# Side-chain recognition between a minibinder and a bacterial DUF1330 protein

The target, a bacterial DUF1330 domain-containing protein: MALNPTQEQIQKLLQSGHEGPVAMVNLLTFKDKNSYLRYAAGVEKIGGEFGLKLLFWGDVVTTVIGEDVEFQTIAIMEYPSLQAFIEFASSKKYDAIKKHRIEGLESQFLVATKQLKPED

The starting design, a 64-residue minibinder: SANTEKGRRLFRLLKVLLEKYPKPKKKDLDETLEKVREETKGKIDMTDDELEELKQMVKRMFFQ

In silico complex, binder last:
């Protein structure tokens, strides 16, 4: 249940005024990491047609400042536009592999970001 | 796809749907989609195929 976006969250995203590439920051907690890896392999196969680019994928080693985080992995996927994200997330191809994500995750935060450049 | 006329129309229709009806229940989806079709008539004349595709997009994103 908590692993799907709400309509209000998507409406807020689409009304944000953001244009251009969007970096989707995933904070992931697993209940079955192997199932999630099957999902990730599926995304690798289909993501190119939607313009997806993996920007970062790393496991948490430890919390260095603040209280220990509960998420175990950070994955950052760039979509070329909000439209590309919606087309991917609403596609039959994504739907066919989505069960592996649901089976693999205990919880997820997904945060839409605009990647900033150092000289900006 | 994002680069086709169909893709652009469906994205535009989804934006209108969520702007006007940000909390449709699954049971009310058919009624809500027909309201959107009527409210966009003359600007975006939604076909039966587009209505069905939009319905499936919403179901795949929000109700699976």
């Amino acid at each position: 249940m908590a692993l799907n976006p709400t309509q209000e969250q998507i409406q807020k995203l689409l009304q944000s005024g953001h244009e251009g590439p969007v970096a989707m920051v995933n904070l992931l907690t697993f209940k079955d990491k192997n199932s999630y890896l099957r999902y990730a392999a599926g995304v690798e196969k289909i993501g190119g047609e939607f313009g997806l680019k993996l920007l970062f994928w790393g496991d948490v080693v430890t919390t260095v400042i603040g209280e220990d985080v509960e998420f175990q992995t950070i994955a950052i996927m760039e979509y070329p536009s909000l439209q590309a994200f919606i087309e991917f997330a609403s596609s039959k191809k994504y739907d066919a592999i989505k069960k592996h994500r649901i089976e693999g995750l205990e919880s997820q935060f997904l945060v839409a970001t605009k990647q900033l450049k150092p000289e900006d | 796809s994002a680069n086709t006329e169909k893709g652009r129309r469906l994205f535009r229709l989804l934006k209108v749907l969520l702007e006007k009806y940000p909390k449709p229940k699954k049971k009310d989806l058919d009624e809500t989609l027909e309201k959107v079709r009527e409210e966009t008539k003359g600007k975006i004349d939604m076909t039966d195929d587009e209505l069905e595709e939009l319905k499936q997009m919403v179901k795949r994103m929000f109700f699976q």

The site brings together two stretches of the target, one from N4 to Q15 and the other from L82 to K98. Their helices supply a nonpolar surface that includes I10, L14, L82, I86 and A89, accompanied by polar residues such as Q7, Q11, Q83, S90 and D95. The binder meets this surface with helix 1, the loop that follows it, helix 3 and its C-terminal tail.

Every structure and effect on binding described here comes from computation, not experiment. Each mutant is made from, and compared with, the best design so far, called the parent.

## Helices 1 and 3 against the target's helices

When M61→W is introduced, the predicted complex with the target is far weaker. In the parent, this methionine of helix 3 lies among the target's I10, I86, A89 and S90. The mutant cannot be placed reliably on the target, so its contacts are unknown. A plausible inference is that a space suited to a slender, flexible chain cannot take a rigid indole ring. M61 is retained.

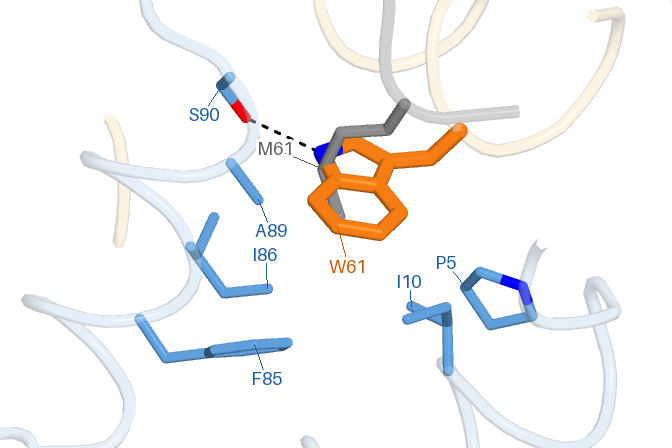
M61→W beside the target's P5, I10, F85, I86, A89 and S90, with the old side chain gray, the new one orange and target residues blue, as in all the close-ups. Each close-up shows one of several predicted models, with close polar atoms joined by dashes; the discussion ignores those that don't recur across predictions.

The replacement R60→H has a strongly unfavorable effect on predicted binding. The binder's arginine runs along target residues S90, S91, K92 and D95, hydrogen-bonding to the backbone of S90 and, through its own backbone, to the target's K98. Histidine yields no dependable model of the complex. It probably lacks the reach to put a hydrogen-bond donor where the guanidinium group sits, and the parent is unchanged.

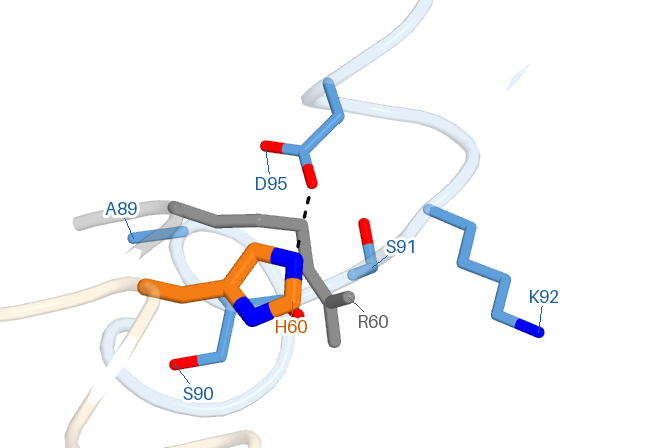
R60→H with the target's A89, S90, S91, K92 and D95.

As for L14→F, the binder is predicted to end up binding better. Its leucine in helix 1 contacts only I86 of the target, whereas phenylalanine also reaches the target's I10 and L14. The larger ring appears to bridge the two stretches of the site and bury more nonpolar surface. Elsewhere, binder M61 gains contact with target P5, and binder P22 parts from target Q11. This mutant becomes the parent.

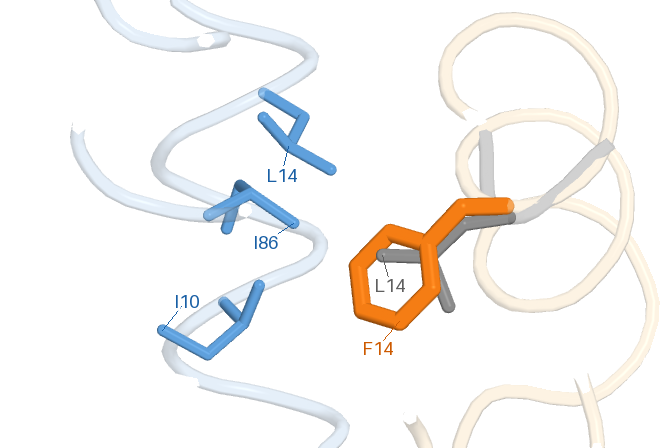
The binder's L14→F with the target's I10, L14 and I86.

With E19→L/R60→A in place, the binder falls far short of the parent in predicted binding. Leucine 19 settles against target Q15, which the glutamate only grazes. Alanine 60 still meets the target's S90, D95 and K98, but gives up S91, K92 and the hydrogen bond to S90. The binder's F11, F14 and K15 also lose contacts. The histidine result makes the missing arginine the likelier cause, although the two replacements are not separated here. Neither is kept.

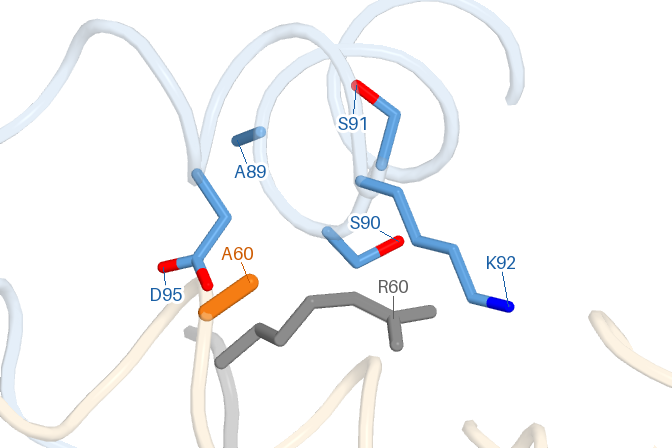
R60→A with the target's A89, S90, S91, K92 and D95.

## The C-terminal end and the face of helix 1

Where K15→V/Q64→R is made, computed affinity is roughly preserved. Valine 15 keeps only a trace of the lysine's contact with target L14. At the tail, arginine replaces a loosely engaged glutamine, forming a salt bridge with target D95 and backbone hydrogen bonds to N4 and K98. Binder L18 also gains a backbone hydrogen bond to target Q11. Gain and loss may cancel, or both may be minor. The parent stands.

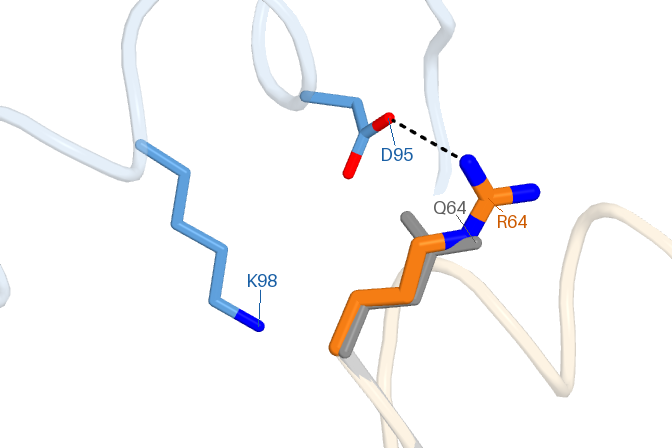
Q64→R with the target's D95 and K98.

Consider S1→Y/F62→I, which is expected to worsen binding greatly. The binder's F62 covers P5, T6, Q7 and I10 of the target, while isoleucine reaches only Q7. Tyrosine 1 finds no lasting partner, and the serine's backbone hydrogen bond to target E87 disappears. Binder F14 and L18 lose contacts as well. A short, branched chain seems a poor substitute for the broad ring, though position 1 may share the responsibility. The pair is set aside.

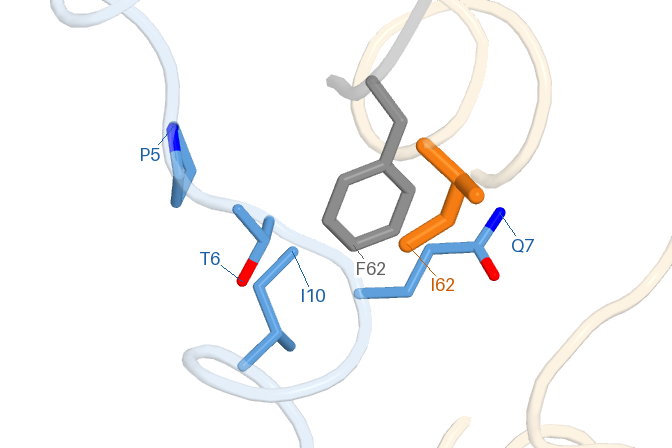
F62→I with the target's P5, T6, Q7 and I10.

When F11→W/M61→V is introduced, the modelled complex is much weaker. In the parent, F11 rests against the target's L14, L82, Q83 and I86, and M61 against its P5, I10, I86, A89 and S90. No trustworthy arrangement emerges for the mutant, which is dropped. Tryptophan may crowd one position, valine may underfill the other, or both. Since both are nonpolar, hydrophobic character alone appears insufficient.

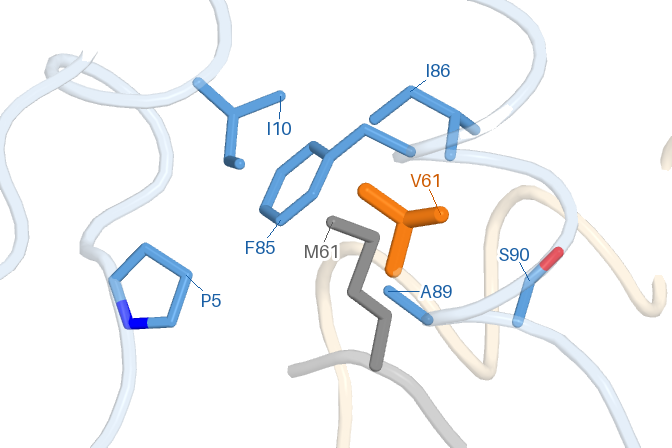
M61→V with the target's P5, I10, F85, I86, A89 and S90.

For L18→N/E19→Y, the computed effect on binding is unfavorable. The binder's leucine lies against target Q7, I10 and Q11, and asparagine exchanges this packing for contact with target L14 and a backbone hydrogen bond to Q11. Tyrosine 19 engages more than the glutamate does, leaning on target Q15 and bonding through the backbone to Q11, which binder P22 also touches again. The added hydrogen bonds may not repay the lost nonpolar packing, but neither replacement is tested alone. The parent keeps L18 and E19.

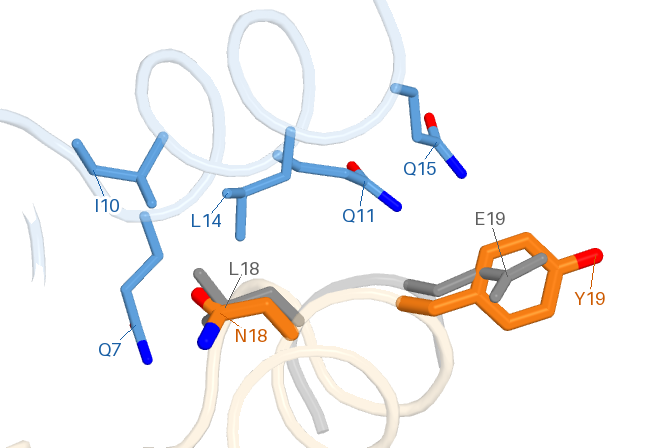
L18→N/E19→Y with the target's Q7, I10, Q11, L14 and Q15.

As for G7→T, the binder is predicted to bind worse. This glycine in helix 1 makes a backbone hydrogen bond to target Q83, whereas threonine only skims the target's Q83 and E87. The absence of a side chain probably permits a close approach that a β-branched residue obstructs. Glycine stays.

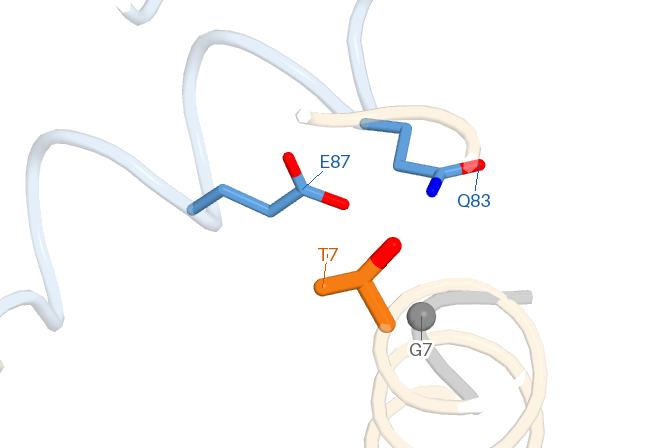
G7→T with the target's Q83 and E87.

## Around the target's Q7 and E8

With F63→I in place, the binder about matches the parent in predicted binding. This tail phenylalanine has only glancing contact with target Q7, and isoleucine is similarly marginal against the target's N4 and K98. Binder F14 loses target I10, and binder P24 its hydrogen bond to Q7, at no evident cost. Unlike its neighbor F62, F63 seems peripheral to recognition. The replacement is not carried forward.

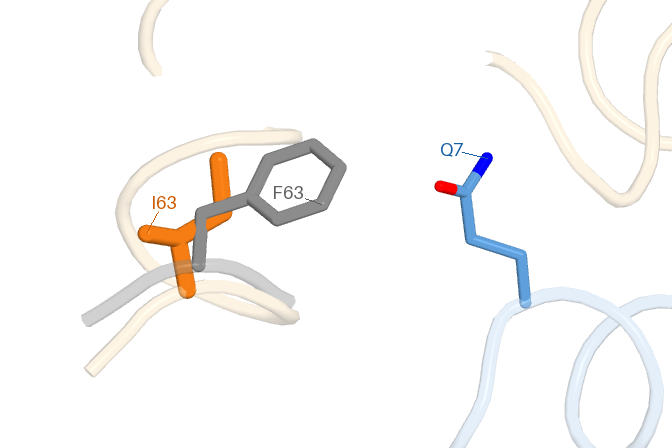
F63→I with the target's Q7.

Where K23→D is made, modelled affinity holds about level. The lysine, in the loop after helix 1, lies against target E8 and forms a salt bridge with it. Aspartate gives this up and scarcely reaches target Q7. That even a charge reversal is tolerated suggests the ion pair is worth little, as is common where water competes for both partners. K23 remains in the parent.

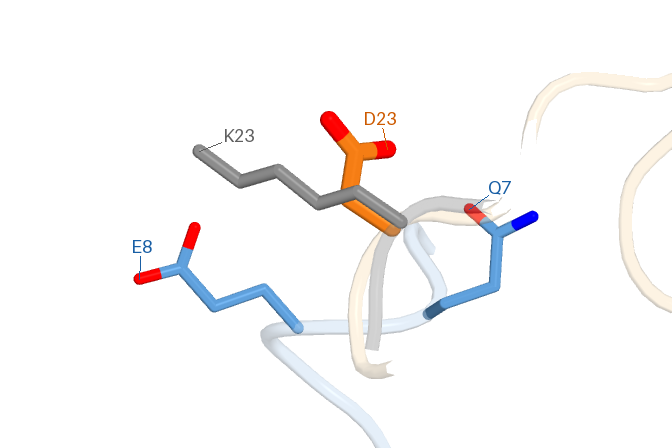
K23→D with the target's Q7 and E8.

Consider L18→F, which is predicted to leave binding much as it is. The ring keeps the leucine's contact with target Q7 but trades packing against I10 and Q11 for a backbone hydrogen bond to Q11. Binder P22 gains target Q11, while binder M61 and F62 both lose target P5, and M61 also loses I86. Extra bulk here seems to redistribute contacts without improving the overall fit, and leucine is retained.

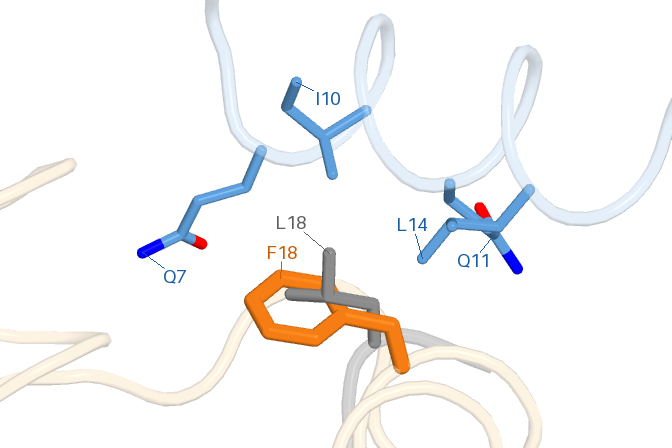
L18→F with the target's Q7, I10, Q11 and L14.

## The neighborhood of the target's D95 and K98

When A2→V/R60→K is introduced, the complex is predicted to be far weaker. Valine 2 engages more than alanine, touching target A84 and E87 and making backbone hydrogen bonds to Q83 and E87. Lysine 60 forms a salt bridge with target D95, but lacks the arginine's hydrogen bonds and its contacts with S91 and K92. In the binder, M57 and Q64 gain contacts while K15 and L18 lose some. Valine's share is unresolved, yet every mutant lacking R60 fares badly, which suggests that positive charge cannot stand in for the guanidinium group's shape and hydrogen bonding. The parent is unchanged.

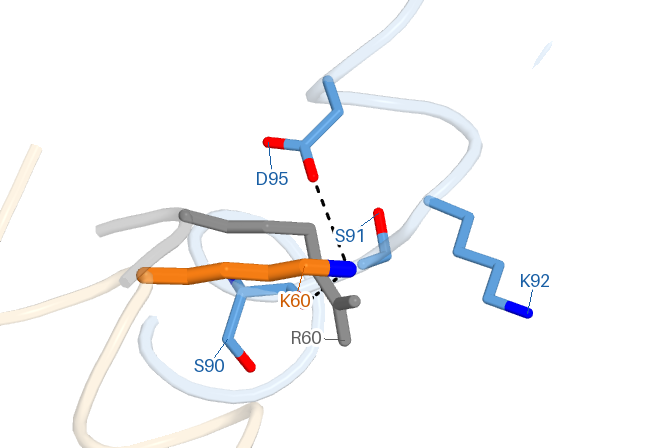
R60→K with the target's S90, S91, K92 and D95.

The pair F11→S/F62→H is strongly unfavorable for computed binding. Serine 11 retains target Q83 but leaves the target's L14, L82 and I86. Histidine 62 abandons the target's P5, T6, Q7 and I10 for a hydrogen bond to K98. Binder F63 takes up target P5 and T6, while binder F14 loses target I10 and L14. Polar residues at both aromatic positions probably sacrifice too much buried nonpolar surface, though the cost cannot be divided between them. Both phenylalanines stay.

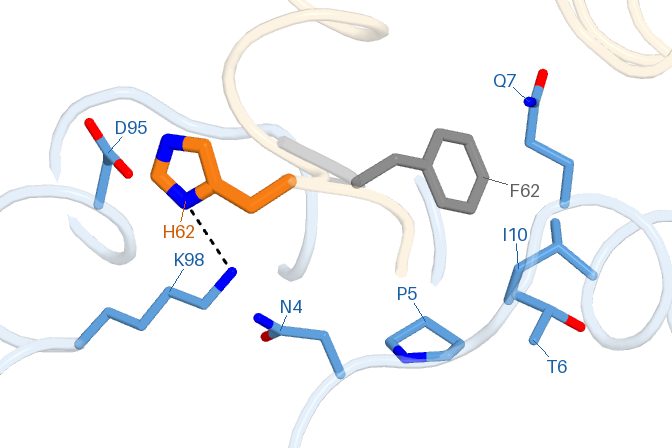
F62→H with the target's N4, P5, T6, Q7, I10, D95 and K98.

As for K26→E/Q64→N, the binder is expected to bind better than the parent. Position 26, in helix 2, has no persistent contact with the target as either residue. At position 64, glutamine merely brushes the target's N4 and K98, whereas asparagine makes backbone hydrogen bonds to both and also hydrogen-bonds to D95. The shorter amide may seat the tail more neatly, but the charge reversal at 26 could also act at a distance or through the binder's fold. Both replacements pass into the new parent.

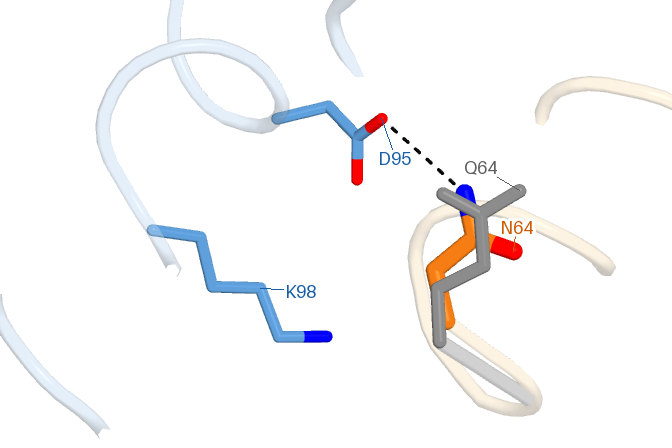
Q64→N with the target's D95 and K98.

## Helix 1 and the adjoining loop

With F14→Q in place, the binder is predicted to underperform the parent by a wide margin. The ring spans the target's I10, L14 and I86, while glutamine hardly reaches I86. A new contact between binder E19 and target Q15 does not compensate. Together with the earlier advantage of phenylalanine over leucine, this implies that the position rewards a large nonpolar surface. F14 is kept.

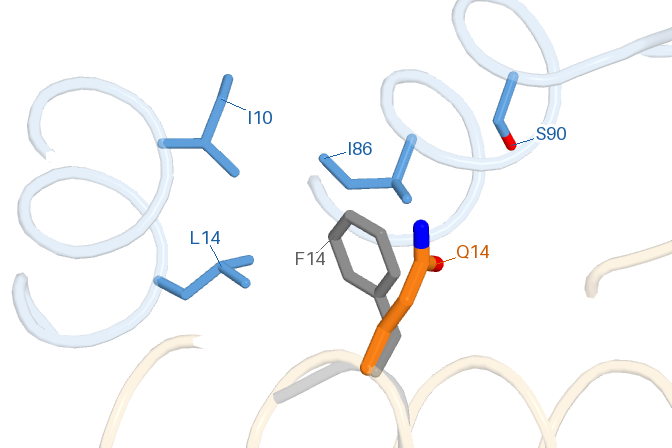
F14→Q with the target's I10, L14, I86 and S90.

Where P24→M is made, predicted affinity climbs. Proline and methionine both lie against target Q7 and make a backbone hydrogen bond to it, so the local contacts do not explain the gain. Farther off, binder L18 and E19 acquire backbone hydrogen bonds to target Q11, L18 shifts its packing from the target's I10 and Q11 to its L14, and binder M61 loses target I86. Releasing proline's constraint on the loop may let helix 1 settle differently. The replacement is carried forward.

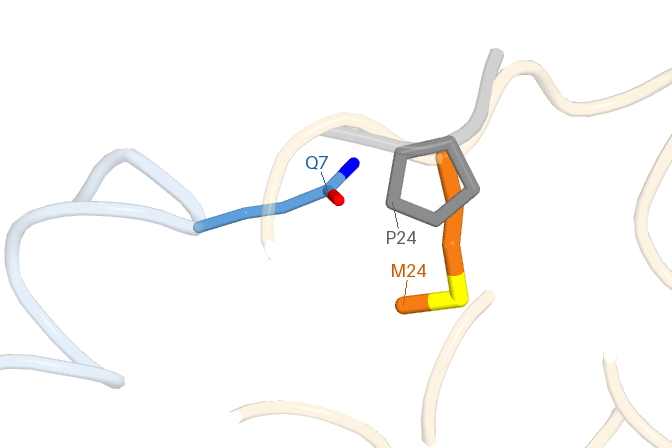
P24→M with the target's Q7.

## The interface as a whole

The best design overall carries L14→F/P24→M/K26→E/Q64→N. It is predicted to bind far better than the starting design, and its interface is modelled with confidence.

Its sequence is: SANTEKGRRLFRLFKVLLEKYPKMKEKDLDETLEKVREETKGKIDMTDDELEELKQMVKRMFFN

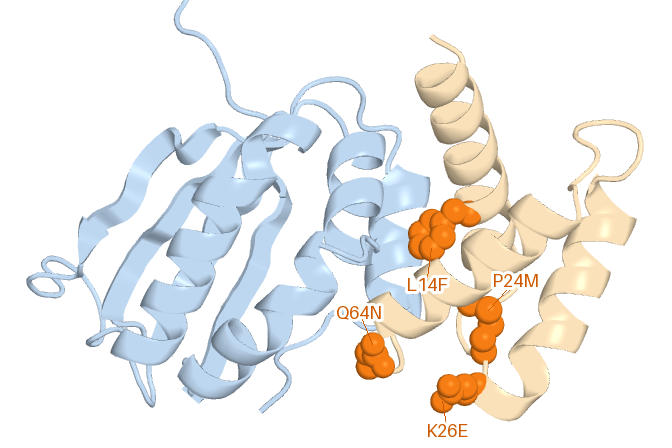
The whole final complex, with the target pale blue, the binder pale orange and the side chains that differ from the start as orange spheres.

The predictions favor a binder that covers the target's I10, L14 and I86, and their neighbors, with closely fitted nonpolar side chains: phenylalanine at binder positions 11, 14 and 62, and flexible methionine at 61. The evidence is most direct for 14 and 61, since 11 and 62 are changed only in pairs. Beside this core they favor arginine at 60, which reaches the backbone of target S90, and glycine at 7, close to target Q83.

At the edges, the models prefer methionine to proline at binder position 24, and favor asparagine at 64, near target D95 and K98, in combination with glutamate at 26. Position 18 accepts leucine or phenylalanine, while 23 and 63 tolerate the replacements tried. The predictions argue against polar residues in the nonpolar core, tryptophan at 61, threonine at 7 and the loss of arginine at 60. They give little reason to trade well-fitted packing for an extra hydrogen bond or salt bridge at the rim.